The target is an asparagine synthase from Rhodanobacteraceae, or possibly one domain of it. Its site is a mostly helical patch of leucines and a histidine, bordered by arginines and a proline-rich loop. The binder is a 66-residue minibinder that meets this patch with the first two of its three helices. All structures and outcomes here are computed, and none is measured.

Target sequence: MHRLHAQAALDGLHPSRWPGVPATLLERSRHSGLGRRHLARAMLREQPRVFGPDSGRWDDWVAQEPWLAWPQPEIDTFTRELGAIAFGPAVRVTVERGEVLFLREALGLDAWRRAQAADPWCGPAPEAVRHMGRAAIQRCGRDAQSLRDAIYERGKIEFLGHAGRRDARLAERLALAYATAPTLPCAKESWLPATAVPALLAERAKPTDDGDAPAVEAQPE

Starting design: SSSLFKWILKFMKEFPDAPKDEIEEFLEIILDTLEENGSSDKELKELLEEALEEFKEEKKEEEEEE

Mutations always refer to the binder, and each candidate is made from the running best and compared with it.

## Candidate 1: E14Y and T33K

The binder's Glu14 forms a salt bridge with target Arg45, while its Thr33 rests on target Thr24 and Leu25 and hydrogen-bonds to Arg28. In the computational screen, the pair is predicted to weaken binding greatly. No reliable pose emerges. Losing an acid and adding a base may both suit this arginine-rich site poorly, but their effects cannot be separated.

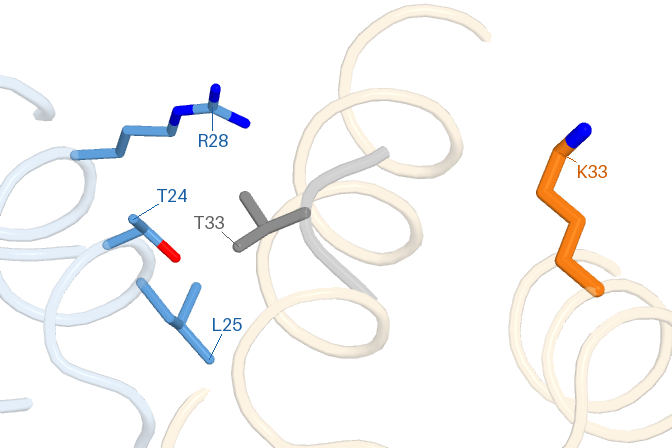
T33K laid onto the earlier pose near target Thr24, Leu25 and Arg28, with the old side chain gray, the new one orange and target residues blue. In every panel, a dashed line is a polar contact in that particular model; the text follows the consensus of the predictions, so the two can differ.

## Candidate 2: I29T

Ile29, on the binder's second helix, lies against target Arg28. Modelled binding becomes much worse with threonine. The complex cannot be placed with confidence, perhaps because a smaller, polar side chain covers less of the arginine's hydrocarbon stem.

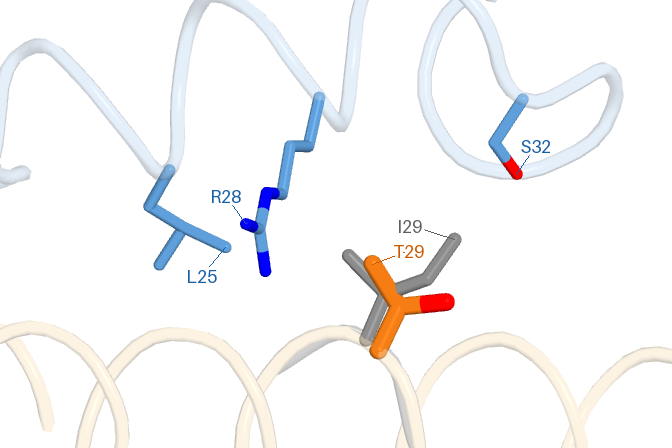
I29T beside target Leu25, Arg28 and Ser32.

## Candidate 3: F11H

Phe11, on the binder's first helix, contacts target Leu34 and His38. In a word, the prediction for histidine is worse, and by a wide margin. There is no dependable pose to inspect, but the position seems to need a hydrophobic surface that a polar ring cannot supply.

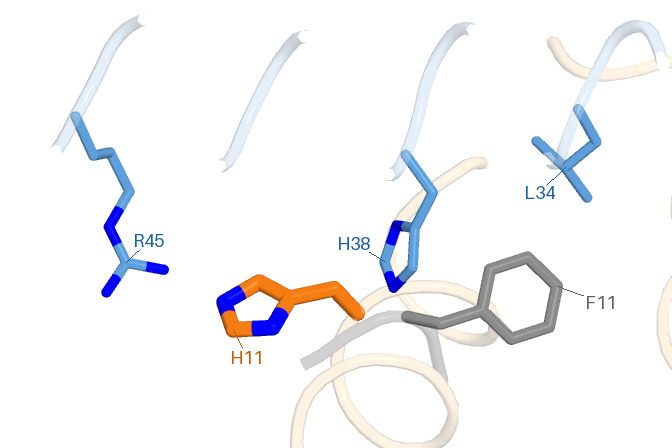
F11H with target Leu34, His38 and Arg45.

## Candidate 4: K10Q

The binder's Lys10 holds a positive charge close to target Arg45. With glutamine, predicted binding is enhanced. Gln10 settles against Arg45, probably because a neutral side chain escapes the repulsion. K10Q is carried forward in the new running best.

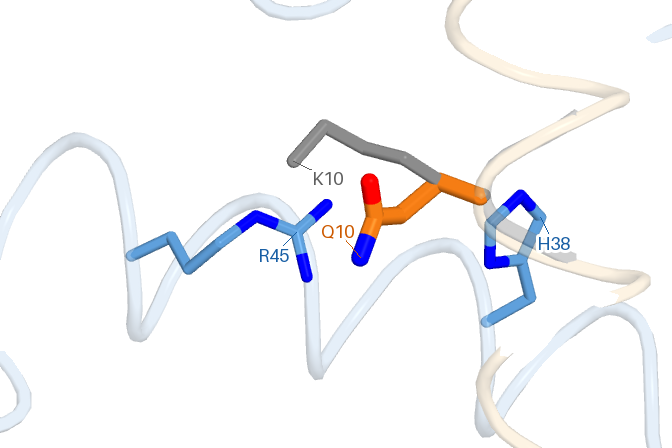
K10Q near target His38 and Arg45.

## Candidate 5: T33Y

The binder's Thr33 touches target Thr24 and Leu25 and hydrogen-bonds to Arg28. Tyrosine is predicted to weaken binding sharply. The ring reaches target Pro22 and keeps Leu25, but the Arg28 bond disappears. Binder Leu4, Ile30 and Asn37 also lose their contacts with target Val21, Leu25 and Thr24, respectively. Binder Ser3 gains target Gly20 and Glu22 pairs with target Arg37, which suggests that the bulky ring shifts the whole binder.

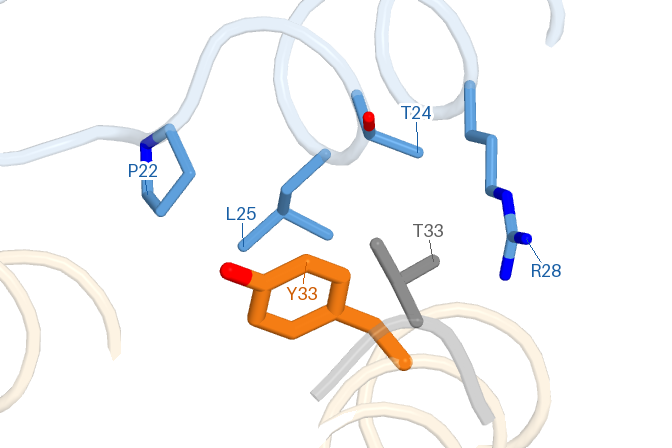
T33Y among target Pro22, Thr24, Leu25 and Arg28.

## Candidate 6: E22S and F26L

On the second helix, binder Glu22 leans on target Leu34, and Phe26 covers target Ser29, Gly35 and His38. This pair greatly worsens computed binding. No trustworthy pose results. Both side chains shrink, possibly leaving the patch underfilled, though neither can be blamed alone.

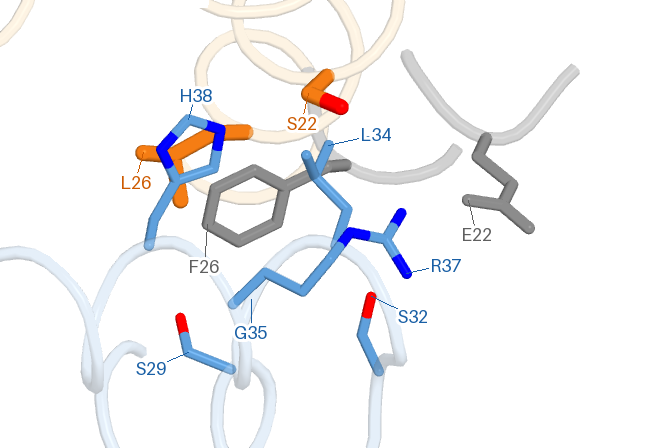
F26L and E22S near target Ser29, Leu34, Gly35 and His38.

## Candidate 7: E14I

In the running best, binder Glu14 forms salt bridges with target Arg41 and Arg45, plus a backbone hydrogen bond to Arg41. The forecast for isoleucine is far worse. The model finds no convincing pose, plausibly because a hydrocarbon side chain cannot balance either arginine's charge.

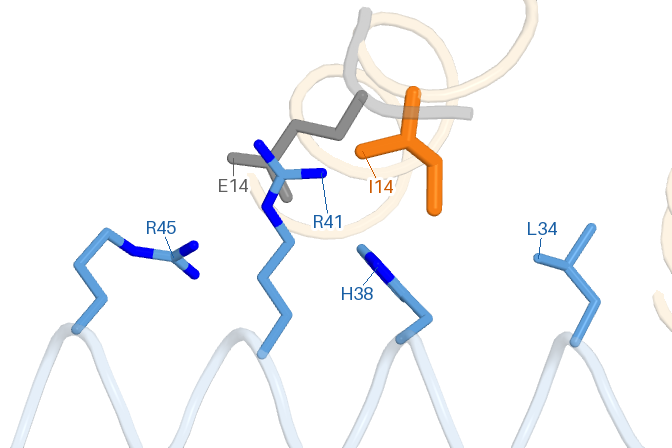
E14I facing target Arg41 and Arg45.

## Candidate 8: F15Y

Phe15, at the end of the binder's first helix, nestles among target Leu34, Arg37, His38 and Arg41. With tyrosine, predicted binding is diminished. Tyr15 keeps all four neighbours and adds hydrogen bonds to the backbone of Arg37 and His38. The contacts do not explain the decline, though burying a hydroxyl may cost more than those bonds repay.

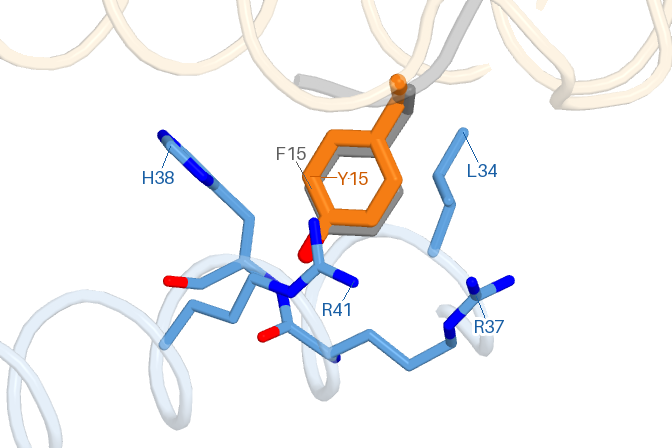
F15Y among target Leu34, Arg37, His38 and Arg41.

## Candidate 9: W7Q

The binder's Trp7 spans target Val21, Leu25, His38 and Leu39, and hydrogen-bonds to His38 through both side chain and backbone. The screen predicts much weaker binding with glutamine. The pose becomes uncertain, probably because a flexible amide cannot replace a ring in this largely hydrophobic pocket.

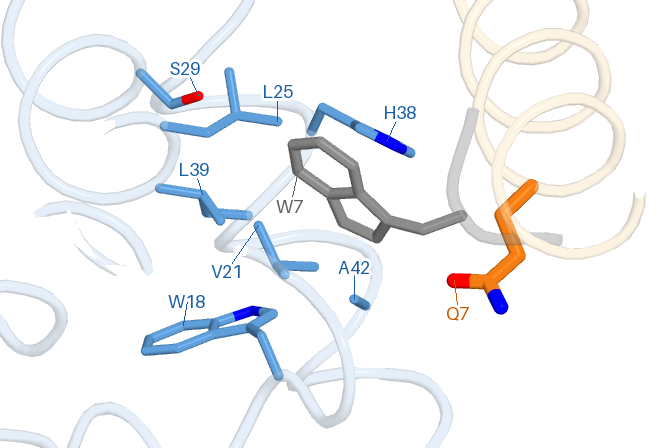
W7Q laid onto the earlier pose near target Val21, Leu25, His38 and Leu39.

## Candidate 10: E22W, I23M and F26L

Binder Glu22 and Ile23 both touch target Leu34, while Phe26 lies over target Ser29, Gly35 and His38. The trio worsens modelled binding severely. No reliable pose is found. F26L also appears in candidate 6, casting suspicion on the loss of the ring, but it is never tested alone.

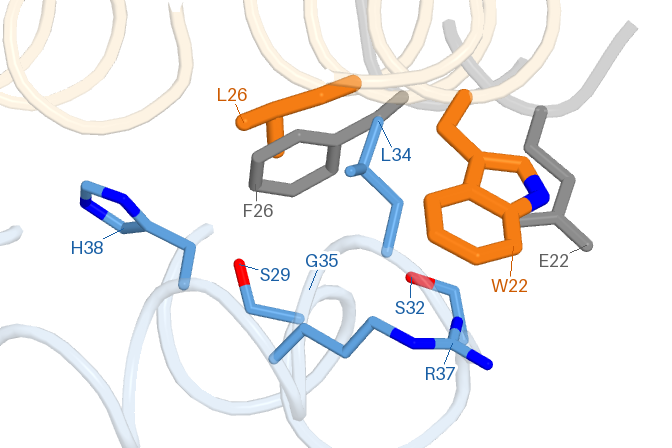
F26L and E22W near target Ser29, Leu34, Gly35 and His38.

## Candidate 11: S3H and P16E

The binder's Ser3 only grazes target Pro19 and Gly20, and Pro16, in a binder loop, has no lasting target contact. The predicted verdict is better. His3 now rests on Pro19, while Glu16 stays clear of the target. Binder Gln10 gains contact with target His38 as Phe26 loses it. A ring against proline could help, as could extra negative charge, so the credit is unassigned. Both mutations join the running best.

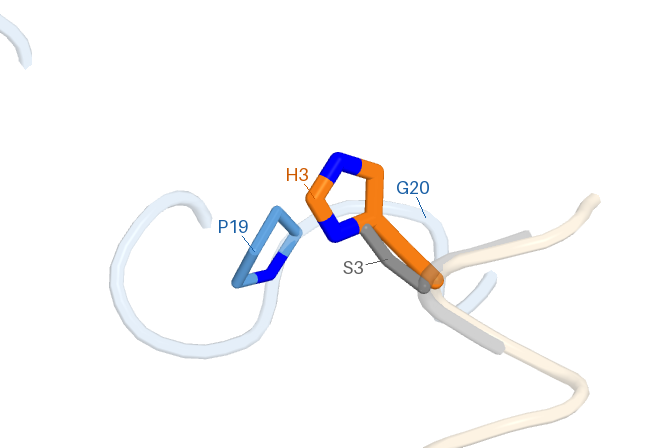
S3H beside target Pro19 and Gly20.

## Candidate 12: L4A and E14D

Binder Leu4 sits on target Val21 and Pro22, and Glu14 has a salt bridge to target Arg45 and a backbone hydrogen bond to Arg41. With both shortened, computed binding is greatly diminished. Ala4 merely brushes target Gly20 and Pro22, although binder His3 picks up Gly20. Asp14 keeps the salt bridge and touches Arg41 without the hydrogen bond. Lost hydrophobic contact, shorter reach or both could be responsible.

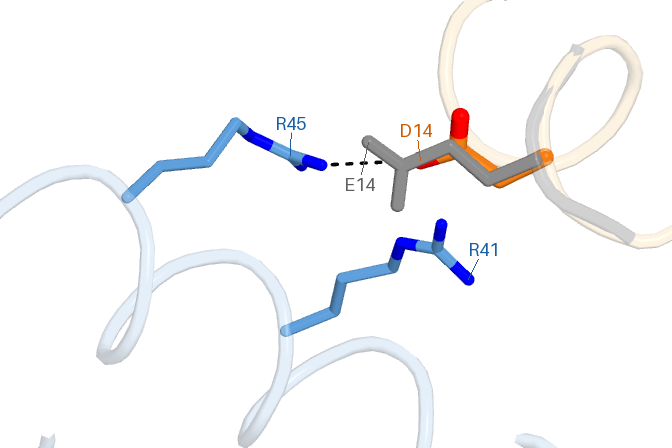
E14D facing target Arg41 and Arg45.

## Candidate 13: W7F, F26Y and K45L

Binder Trp7 fills the pocket of target Val21, Leu25, His38 and Leu39, and Phe26 lies on target Ser29, Ser32 and Gly35. Lys45, on the binder's third helix, makes no steady target contact. Together the mutations are predicted to strengthen binding.

Phe7 gives up Leu25 and the side-chain hydrogen bond to His38, but keeps the other contacts, so that bond appears dispensable. Tyr26 retains its neighbours, adds target Leu34 and hydrogen-bonds to Ser29. Binder Leu45 remains off the interface, and Gln10 trades its contact with target His38 for a hydrogen bond to Arg45. The new polar bonds may help, but no mutation is isolated. All three enter the running best.

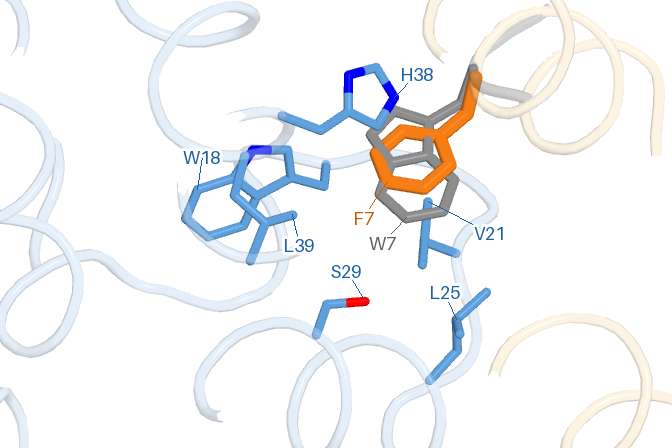
W7F near target Val21, Leu25, His38 and Leu39.

## Candidate 14: F15M and E65A

Binder Phe15 contacts target Leu34, Arg37, His38 and Arg41, whereas Glu65, near the binder's end, has no stable partner on the target. The pair worsens modelled binding. Neither new residue holds a target contact, although binder Glu14 gains a salt bridge to target Arg41 and Ile23 meets Leu34. The missing ring is the likelier cause, but that is unproven.

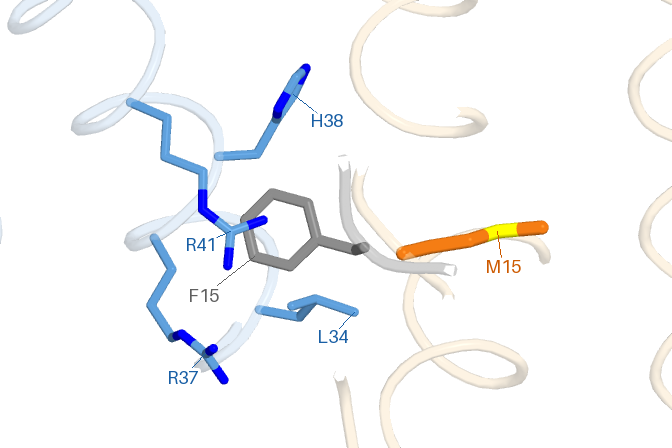
F15M with target Leu34, Arg37, His38 and Arg41.

## Candidate 15: S1K and I23S

Binder Ser1 lightly touches target Gly20, and Ile23 skims target Leu34. The prediction is far worse. Lys1 makes no steady contact, and Ser23 still skims Leu34. Binder Leu4 loses target Val21, and Gln10 touches Arg45 without its hydrogen bond, while His3 gains Gly20 and Phe7 gains Leu25. These shifts hardly explain so large a drop. Ile23 may support the binder's own fold, or the added positive charge may be unwelcome.

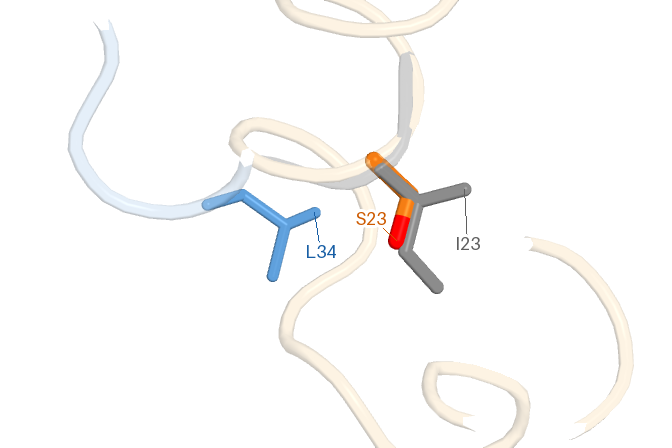
I23S beside target Leu34.

## Candidate 16: A18I, E22V and Y26K

Binder Ala18, Glu22 and Tyr26 surround target Leu34, with Tyr26 also covering Ser29, Ser32 and Gly35 and hydrogen-bonding to Ser29. In this mutant, expected binding is greatly diminished. No credible pose remains. Crowding at Leu34, loss of the ring and a more positive charge are all possible causes.

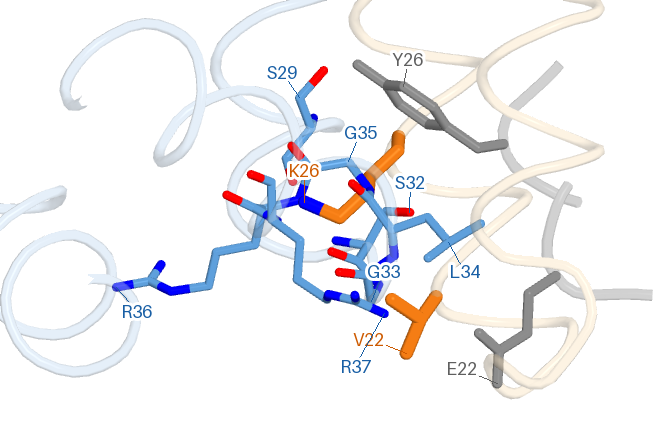
Y26K and E22V laid onto the earlier pose near target Ser29, Ser32, Leu34 and Gly35.

## What the target wants

The best design is candidate 13, which carries S3H, W7F, K10Q, P16E, F26Y and K45L. Its interface is modelled with confidence, and it is predicted to bind far better than the starting design.

Final design: SSHLFKFILQFMKEFEDAPKDEIEEYLEIILDTLEENGSSDKELLELLEEALEEFKEEKKEEEEEE

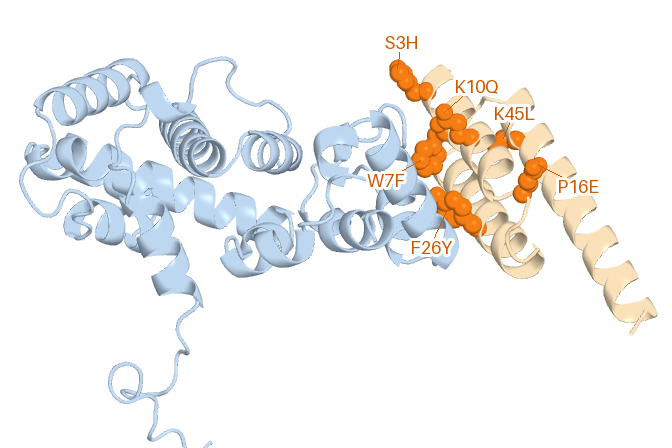
The final complex, with the target pale blue, the binder pale orange and side chains that differ from the start as orange spheres.

The predictions favor aromatic side chains at binder positions 7, 11, 15 and 26, gathered around target Leu34 and His38. Phenylalanine or tryptophan serves at 7, phenylalanine is preferred at 11 and 15, and tyrosine or phenylalanine fits at 26. Toward the target's proline-rich loop, the best design uses His3 and Leu4.

Near target Arg41 and Arg45, the predictions favor glutamate at binder position 14 and neutral glutamine at 10. Around target Arg28, they favor hydrophobic Ile29 and compact, hydrogen-bonding Thr33, accompanied by the salt bridge from binder Glu36. Binder Ile30 and Asn37 complete that edge against target Leu25 and Thr24.

They argue against positive charge beside the target's arginines, polar replacements at binder positions 7, 11 and 29, bulk at 33 and an added hydroxyl at 15. Binder Leu4, Ala18, Glu22 and Ile23 change only in combinations that score poorly, so keeping them is prudent, though their individual importance is unknown.